# Fitting a nanobody to a putative DNA primase

The target is a putative DNA primase from Parachlamydiales, and the sequence used here may represent just one domain of the protein.

Target sequence: MKYIKESHRSINTLKLKELIDPIDFYSDEGHDVETRKKGEWKSGGLCPFHNDRKAGSFFISSSNGAFKCFSCGASGGDVIAYTQKKYELPFLEACQRLSKKWGAYE

The binder is a nanobody (VHH) of 122 residues.

Starting design: QVQLQESGGGLVQAGGSLRLSCAASGNLFGVYAMGWYRQAPGKEREFVAGIFLDGLAFYADSVKGRFTISRDNAKNTVYLQMNSLKPEDTAVYYCAVDVWSTDEDSGSEEYWGQGTQVTVSS

Predicted starting complex, target first:
Amino acid sequence: MKYIKESHRSINTLKLKELIDPIDFYSDEGHDVETRKKGEWKSGGLCPFHNDRKAGSFFISSSNGAFKCFSCGASGGDVIAYTQKKYELPFLEACQRLSKKWGAYE
Amino acid sequence: QVQLQESGGGLVQAGGSLRLSCAASGNLFGVYAMGWYRQAPGKEREFVAGIFLDGLAFYADSVKGRFTISRDNAKNTVYLQMNSLKPEDTAVYYCAVDVWSTDEDSGSEEYWGQGTQVTVSS
Repeated sequence: MKYIKESHRSINTLKLKELIDPIDFYSDEGHDVETRKKGEWKSGGLCPFHNDRKAGSFFISSSNGAFKCFSCGASGGDVIAYTQKKYELPFLEACQRLSKKWGAYE
Repeated sequence: QVQLQESGGGLVQAGGSLRLSCAASGNLFGVYAMGWYRQAPGKEREFVAGIFLDGLAFYADSVKGRFTISRDNAKNTVYLQMNSLKPEDTAVYYCAVDVWSTDEDSGSEEYWGQGTQVTVSS
């Protein structure tokens, strides 16, 4: 990988995604992640993006940390997108939050 | 960039069955899920059934046990088998696909079909 300027977001994004295991991430966020079924997509328990009363509409990807709720339509392609939406943060602040919690370097 | 073509709607007696089809074409790169939604007159659109690329399917409670979603990967087509139809199933049914954005943003987009009418008579 070529060296990238310190302020360049794409480097930080790649490192954060590599450091954070999706199952560990979503479990740490309080999701009851069902891991007994085969495949990439897992039930993620209650959706945090609407007033969800019954588990079964929120799903996460074990491969890349993507999420989707079929009830309210909330979605995102990785754990950074989840963090932005749940905590209402701009991209850079979401990356900083994740770096502090999951990865201290780079 | 994705085009969706629904078919299979119509008029059916309560207790009957229909099979909806939705064929996807165009730029299918990044499609990760397909699904069915419905909208009855005077009501908001509601989710009916969805399926991920890995085959994991999910259903609204109101249709569990009566509706089955499936897909044919070779044809990029999703189906909704609707059994034991009730008058409250009357709605326009929309096919949708979920596609990851190719931009630096980590979002997804939804593409919608034009809808197909399902009418269930008493």

Residues are numbered sequentially along each chain, not by an antibody convention. The target's site centers on strands carrying W41, F59, A66, K68 and S75, bordered by loop residues such as E40, K54, F70 and G77. It offers aromatic surface for packing, with charged groups close by.

All structures and binding outcomes here are computed predictions, and none comes from an experiment. Each variant is compared with the baseline, the best design up to that point, which is initially the starting design.

## Beside the target's W41 and F70

Y32F, in the binder's CDR1, scores level with the baseline and is not kept. The tyrosine packs against the target's W41, and phenylalanine preserves that contact while also reaching K68. The swap removes only a hydroxyl, which appears to contribute little.

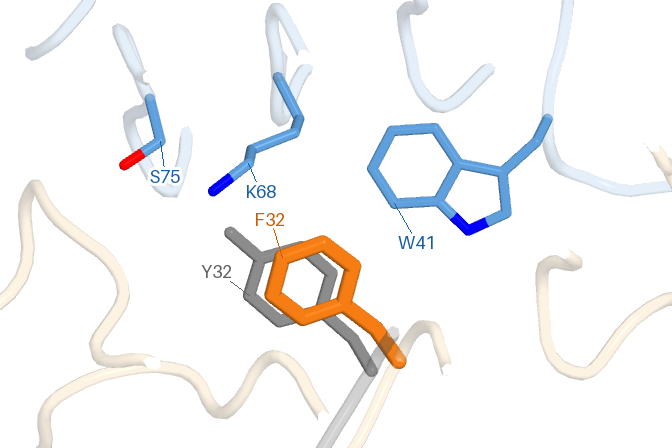
Y32F is shown with the target's W41, K68 and S75, with the old side chain in gray, the new one in orange and target residues in blue. These views use one predicted model apiece and draw its polar contacts as dashes; the discussion ignores those that don't recur across predictions.

G50K, in CDR2, scores far below the baseline and is dropped. The glycine only grazes the target's F70, and with lysine in its place no reliable binding pose emerges. There are thus no new contacts to interpret, but a long, charged side chain plausibly has no room beside that ring.

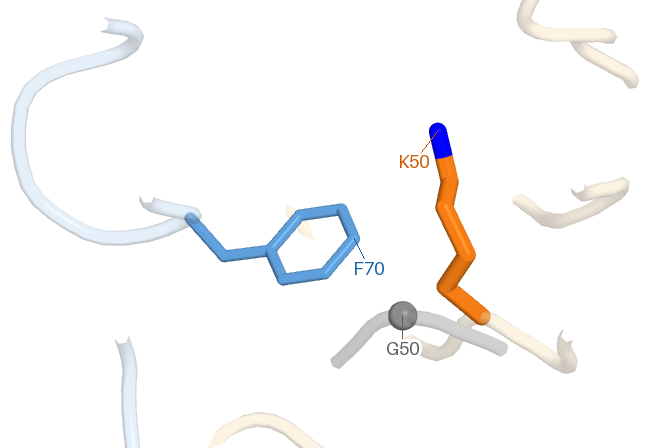
G50K is shown beside the target's F70.

## CDR3 and the edge of CDR2

S108R, in CDR3, is disfavored by the calculation and set aside. Serine makes only glancing contact with the target's S75, whereas arginine packs on it and forms hydrogen bonds to both S75 and the G73 backbone. Elsewhere, the binder's D98 gains packing on the target's K68, and its D61 loses packing on K54. These contacts do not explain the decline, although fixing a flexible arginine in place may cost more than its new bonds repay.

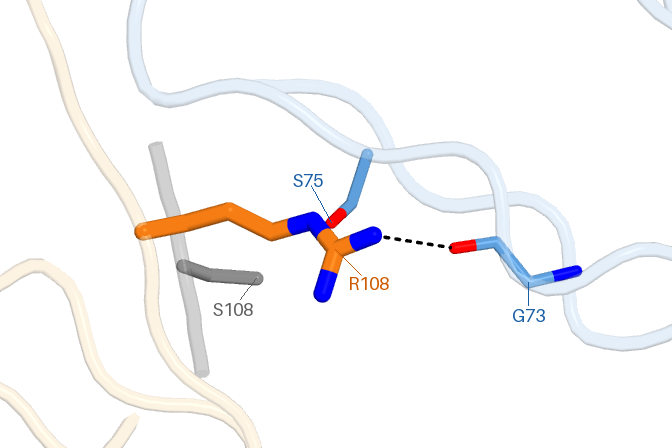
S108R is shown with the target's G73 and S75.

F58I, in CDR2, is neither superior nor inferior by the score, so the baseline stands. Phenylalanine lies across the target's G56, S57, F59 and F70, while isoleucine touches only the two aromatic residues. The same shifts at the binder's D98 and D61 recur. The contacts with G56 and S57 seem dispensable.

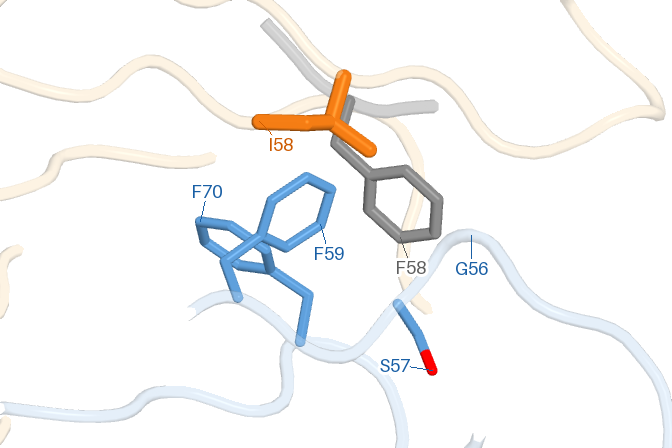
F58I is shown with the target's G56, S57, F59 and F70.

W100V, in CDR3, also scores about the same and is not adopted. Tryptophan covers the target's W41, A66, G76 and G77, of which valine retains only G77. Meanwhile the binder's S108 settles against S75 and G76, and D98 and D61 shift as before. The new packing may offset the loss, or the large indole ring may contribute less than its reach suggests.

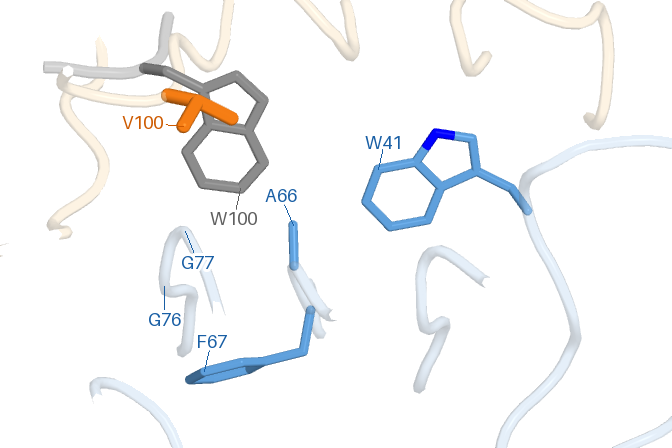
W100V is shown with the target's W41, A66, F67, G76 and G77.

F58V, in CDR2, scores above the baseline and is carried forward. Valine gives up the target's G56 and S57 but keeps F59 and F70, just as isoleucine does, so the contacts cannot explain why the two differ. One possibility is that valine, a carbon smaller, supplies the useful hydrophobic packing with less crowding than either isoleucine or phenylalanine.

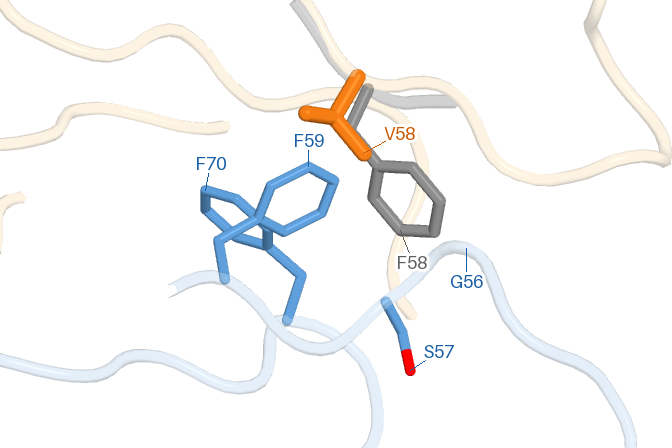
F58V is shown with the target's G56, S57, F59 and F70.

## The middle of CDR2

L53R makes no appreciable difference against the baseline, which now contains V58, and is left out. Neither leucine nor arginine holds a steady contact with the target, although the binder's neighboring D54 gains packing on the target's E40. Tolerance of such different side chains suggests a position largely outside the interface.

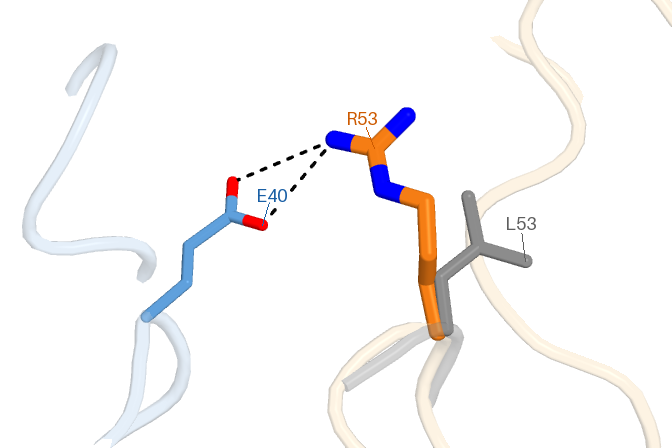
L53R is shown near the target's E40.

F52W is expected to be a much weaker binder and is discarded. The binder's F52 sits among the target's W41, F59, K68 and F70. Tryptophan touches all of them too, and the binder's A33 gains contact with F70. However, the binder's D54 loses both its packing on W41 and its hydrogen bond to that residue's backbone. The larger ring probably pushes this part of CDR2 out of position, so a swap can keep its own contacts while spoiling a neighbor's.

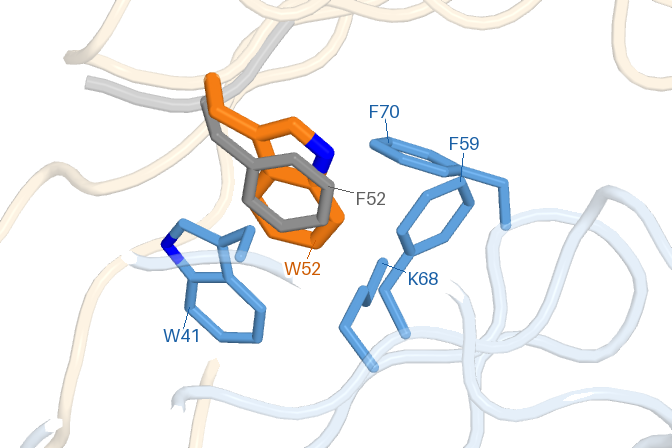
F52W is shown among the target's W41, F59, K68 and F70.

## Along the CDR3 loop

S101P leaves the score essentially unchanged and is not retained. Neither residue makes a lasting contact with the target. Proline restricts the backbone and can help hold a loop in shape, but no such benefit is apparent here.

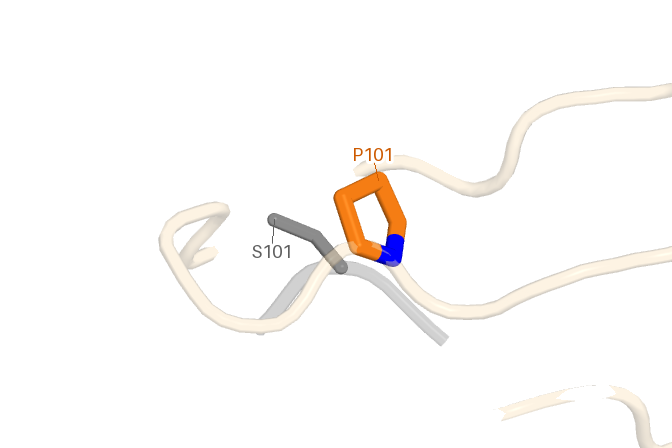
S101P is shown with no target residue close enough to be drawn.

D105E scores on a par with the baseline, which stays in place. The aspartate has no steady partner in this baseline, while glutamate, one methylene longer, packs on the target's F91. A mostly polar side chain brushing an aromatic ring may bury too little nonpolar surface to matter.

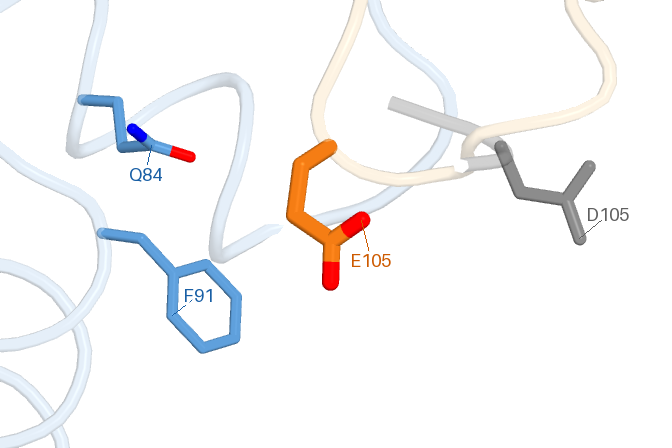
D105E is shown with the target's Q84 and F91, with the old binder laid onto the new pose.

W100F is favored by the calculation and joins V58 in the baseline. With V58 present, the tryptophan packs only on the target's A66 and G77, and phenylalanine touches the same pair. The contacts therefore leave the gain unexplained. A phenyl ring may sit more comfortably on these small residues than an indole does, while covering more than valine can. That comparison is tentative, because valine was tested on the starting design.

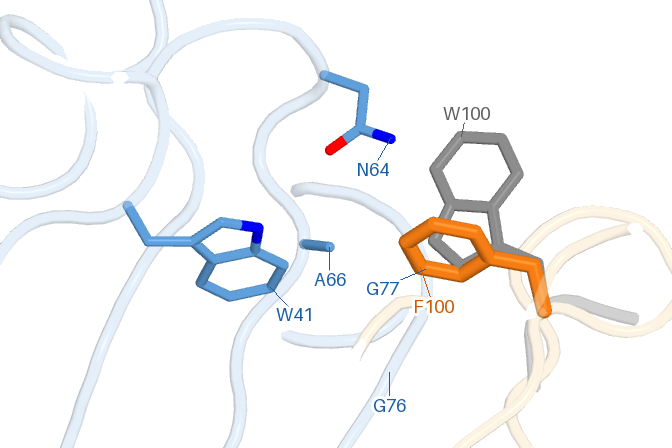
W100F is shown with the target's W41, N64, A66, G76 and G77.

## The surface around the target's W41

Y32R, in CDR1, is inferior by the score to the baseline carrying V58 and F100, and is dropped. Tyrosine packs on the target's W41, whereas arginine merely brushes W41 and N64. The binder's A33 and E104 gain contacts with F70 and F91, respectively. In CDR3, however, S106 loses the hydrogen bonds it makes in this baseline to the target's G77 and D78, and S108 leaves G76. Since phenylalanine is tolerated at position 32, an aromatic ring here probably helps seat the binder.

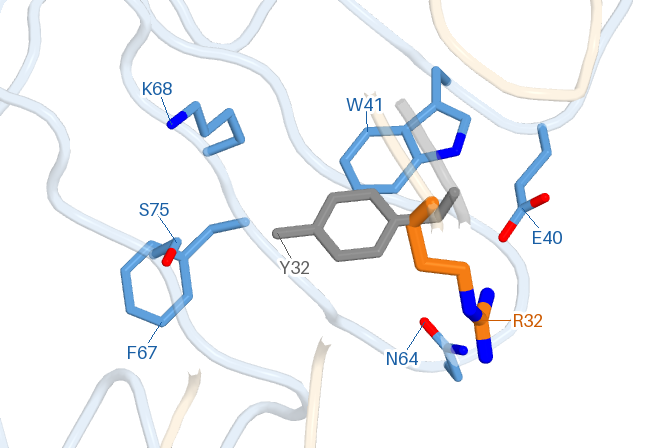
Y32R is shown with target residues including W41, N64 and K68.

F52M, in CDR2, scores far below the baseline and is not kept. Methionine still reaches the target's W41 and F70 but loses F59 and K68. The binder's E104 gains packing on F91, while S106 loses its hydrogen bond to D78 and S108 its packing on S75. Hydrophobicity alone seems insufficient, as a slender, flexible chain cannot cover the same surfaces as a flat ring.

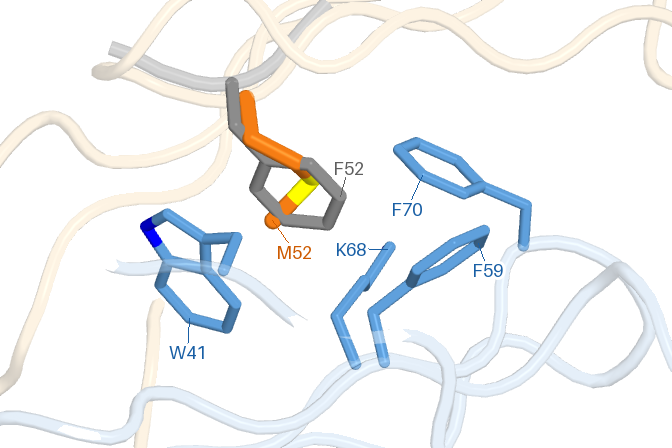
F52M is shown among the target's W41, F59, K68 and F70.

F52W, now tested with F100 present, is strongly disfavored by the calculation and discarded again. Tryptophan keeps the partners of phenylalanine, but the binder's D54 once more loses its hydrogen bond and packing with the target's W41. In addition, the binder's S106 loses its backbone hydrogen bond to G77, and E104 comes close to the target's like-charged D78. Together with the methionine variant, this suggests a space closely matched to a phenyl ring.

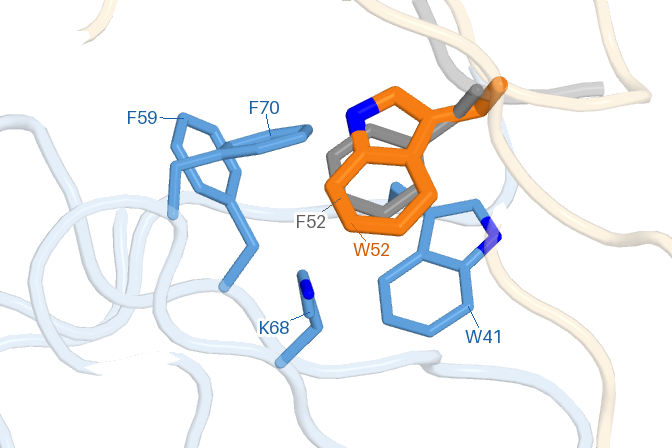
F52W is shown with the target's W41, F59, K68 and F70.

L53R, repeated on this baseline, scores about the same and is not adopted. Leucine has no steady contact, but this time arginine forms a salt bridge with the target's E40. Charge pairs at the edge of an interface compete with water, which may be why this one brings no clear gain.

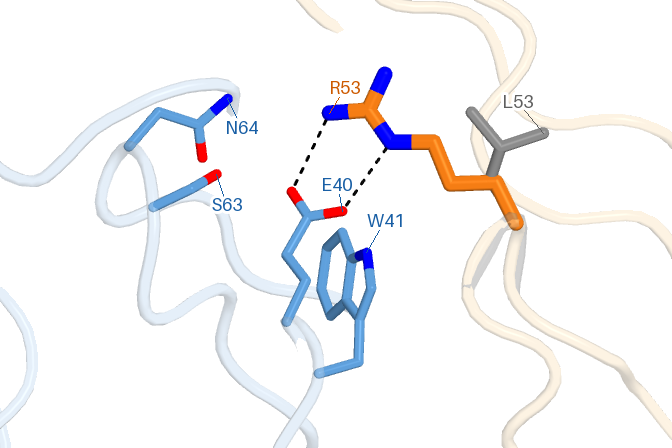
L53R is shown with the target's E40, W41, S63 and N64.

Y32F, also repeated here, is expected to bind about as well as the baseline and is left out. Both rings pack on the target's W41, though the binder's S108 loses its packing on S75. Again the ring seems to matter more than the hydroxyl.

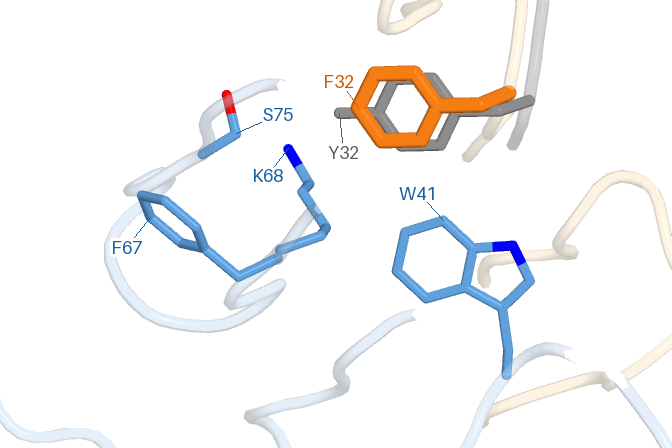
Y32F is shown with the target's W41, F67, K68 and S75.

## CDR3 and the target's helices

D105N, in CDR3, scores level with the baseline and is not retained. In this baseline the aspartate forms a salt bridge with the target's K17. Neutral asparagine has no steady contact, and the binder's S108 also loses its packing on G76. The salt bridge appears to contribute little, in keeping with its absence from the earlier baseline.

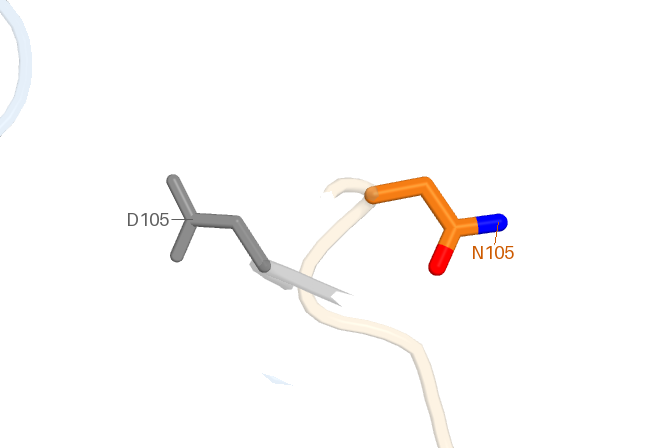
D105N is shown with the old binder laid onto the new pose and no target residue close enough to be drawn.

## The resulting complex

The best design overall is F58V+W100F. It scores far above the starting design, and its interface is predicted with confidence. Both swaps replace a large hydrophobic side chain with a smaller one.

Final design: QVQLQESGGGLVQAGGSLRLSCAASGNLFGVYAMGWYRQAPGKEREFVAGIFLDGLAVYADSVKGRFTISRDNAKNTVYLQMNSLKPEDTAVYYCAVDVFSTDEDSGSEEYWGQGTQVTVSS

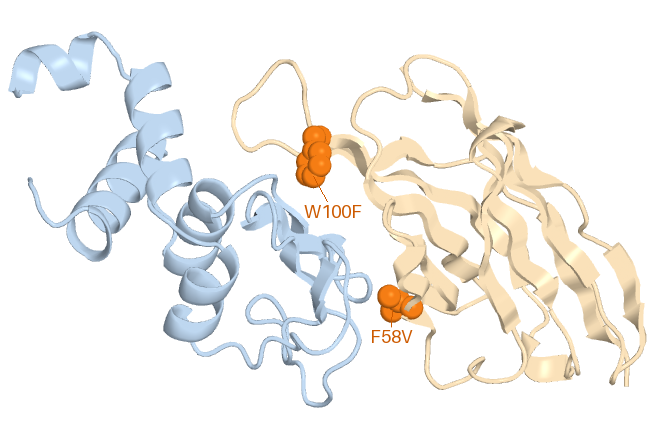
The whole final complex is shown with the target in pale blue, the binder in pale orange and the side chains that differ from the start as orange spheres.

## What this target wants from a binder

The predictions favor a closely fitted hydrophobic center against the target's W41, F59, K68 and F70. On the binder, they favor phenylalanine at position 52, tyrosine or phenylalanine at 32, and a compact valine at 58. The binder's F47 and L56 complete this packing, though neither was varied. Toward the target's A66 and G77, phenylalanine is the preferred residue at binder position 100.

Polar contacts surround that center in the model. The binder's D54 holds the backbone of the target's E40 and W41, D98 and E110 pair with K68, and D61 pairs with K54. The binder's S106 and S108 form hydrogen bonds along the target's S75 to D78 stretch. Of these residues only S108 was varied, so the importance of the others is inferred from the structure. Binder positions 53, 101 and 105 tolerate the swaps tried, without gaining from them.

The calculations argue most strongly against lysine in place of the binder's G50 and against tryptophan or methionine at 52, and they also disfavor arginine at 32 or 108. On this surface, the predictions favor side chains of well-matched size and shape over those that simply add contacts.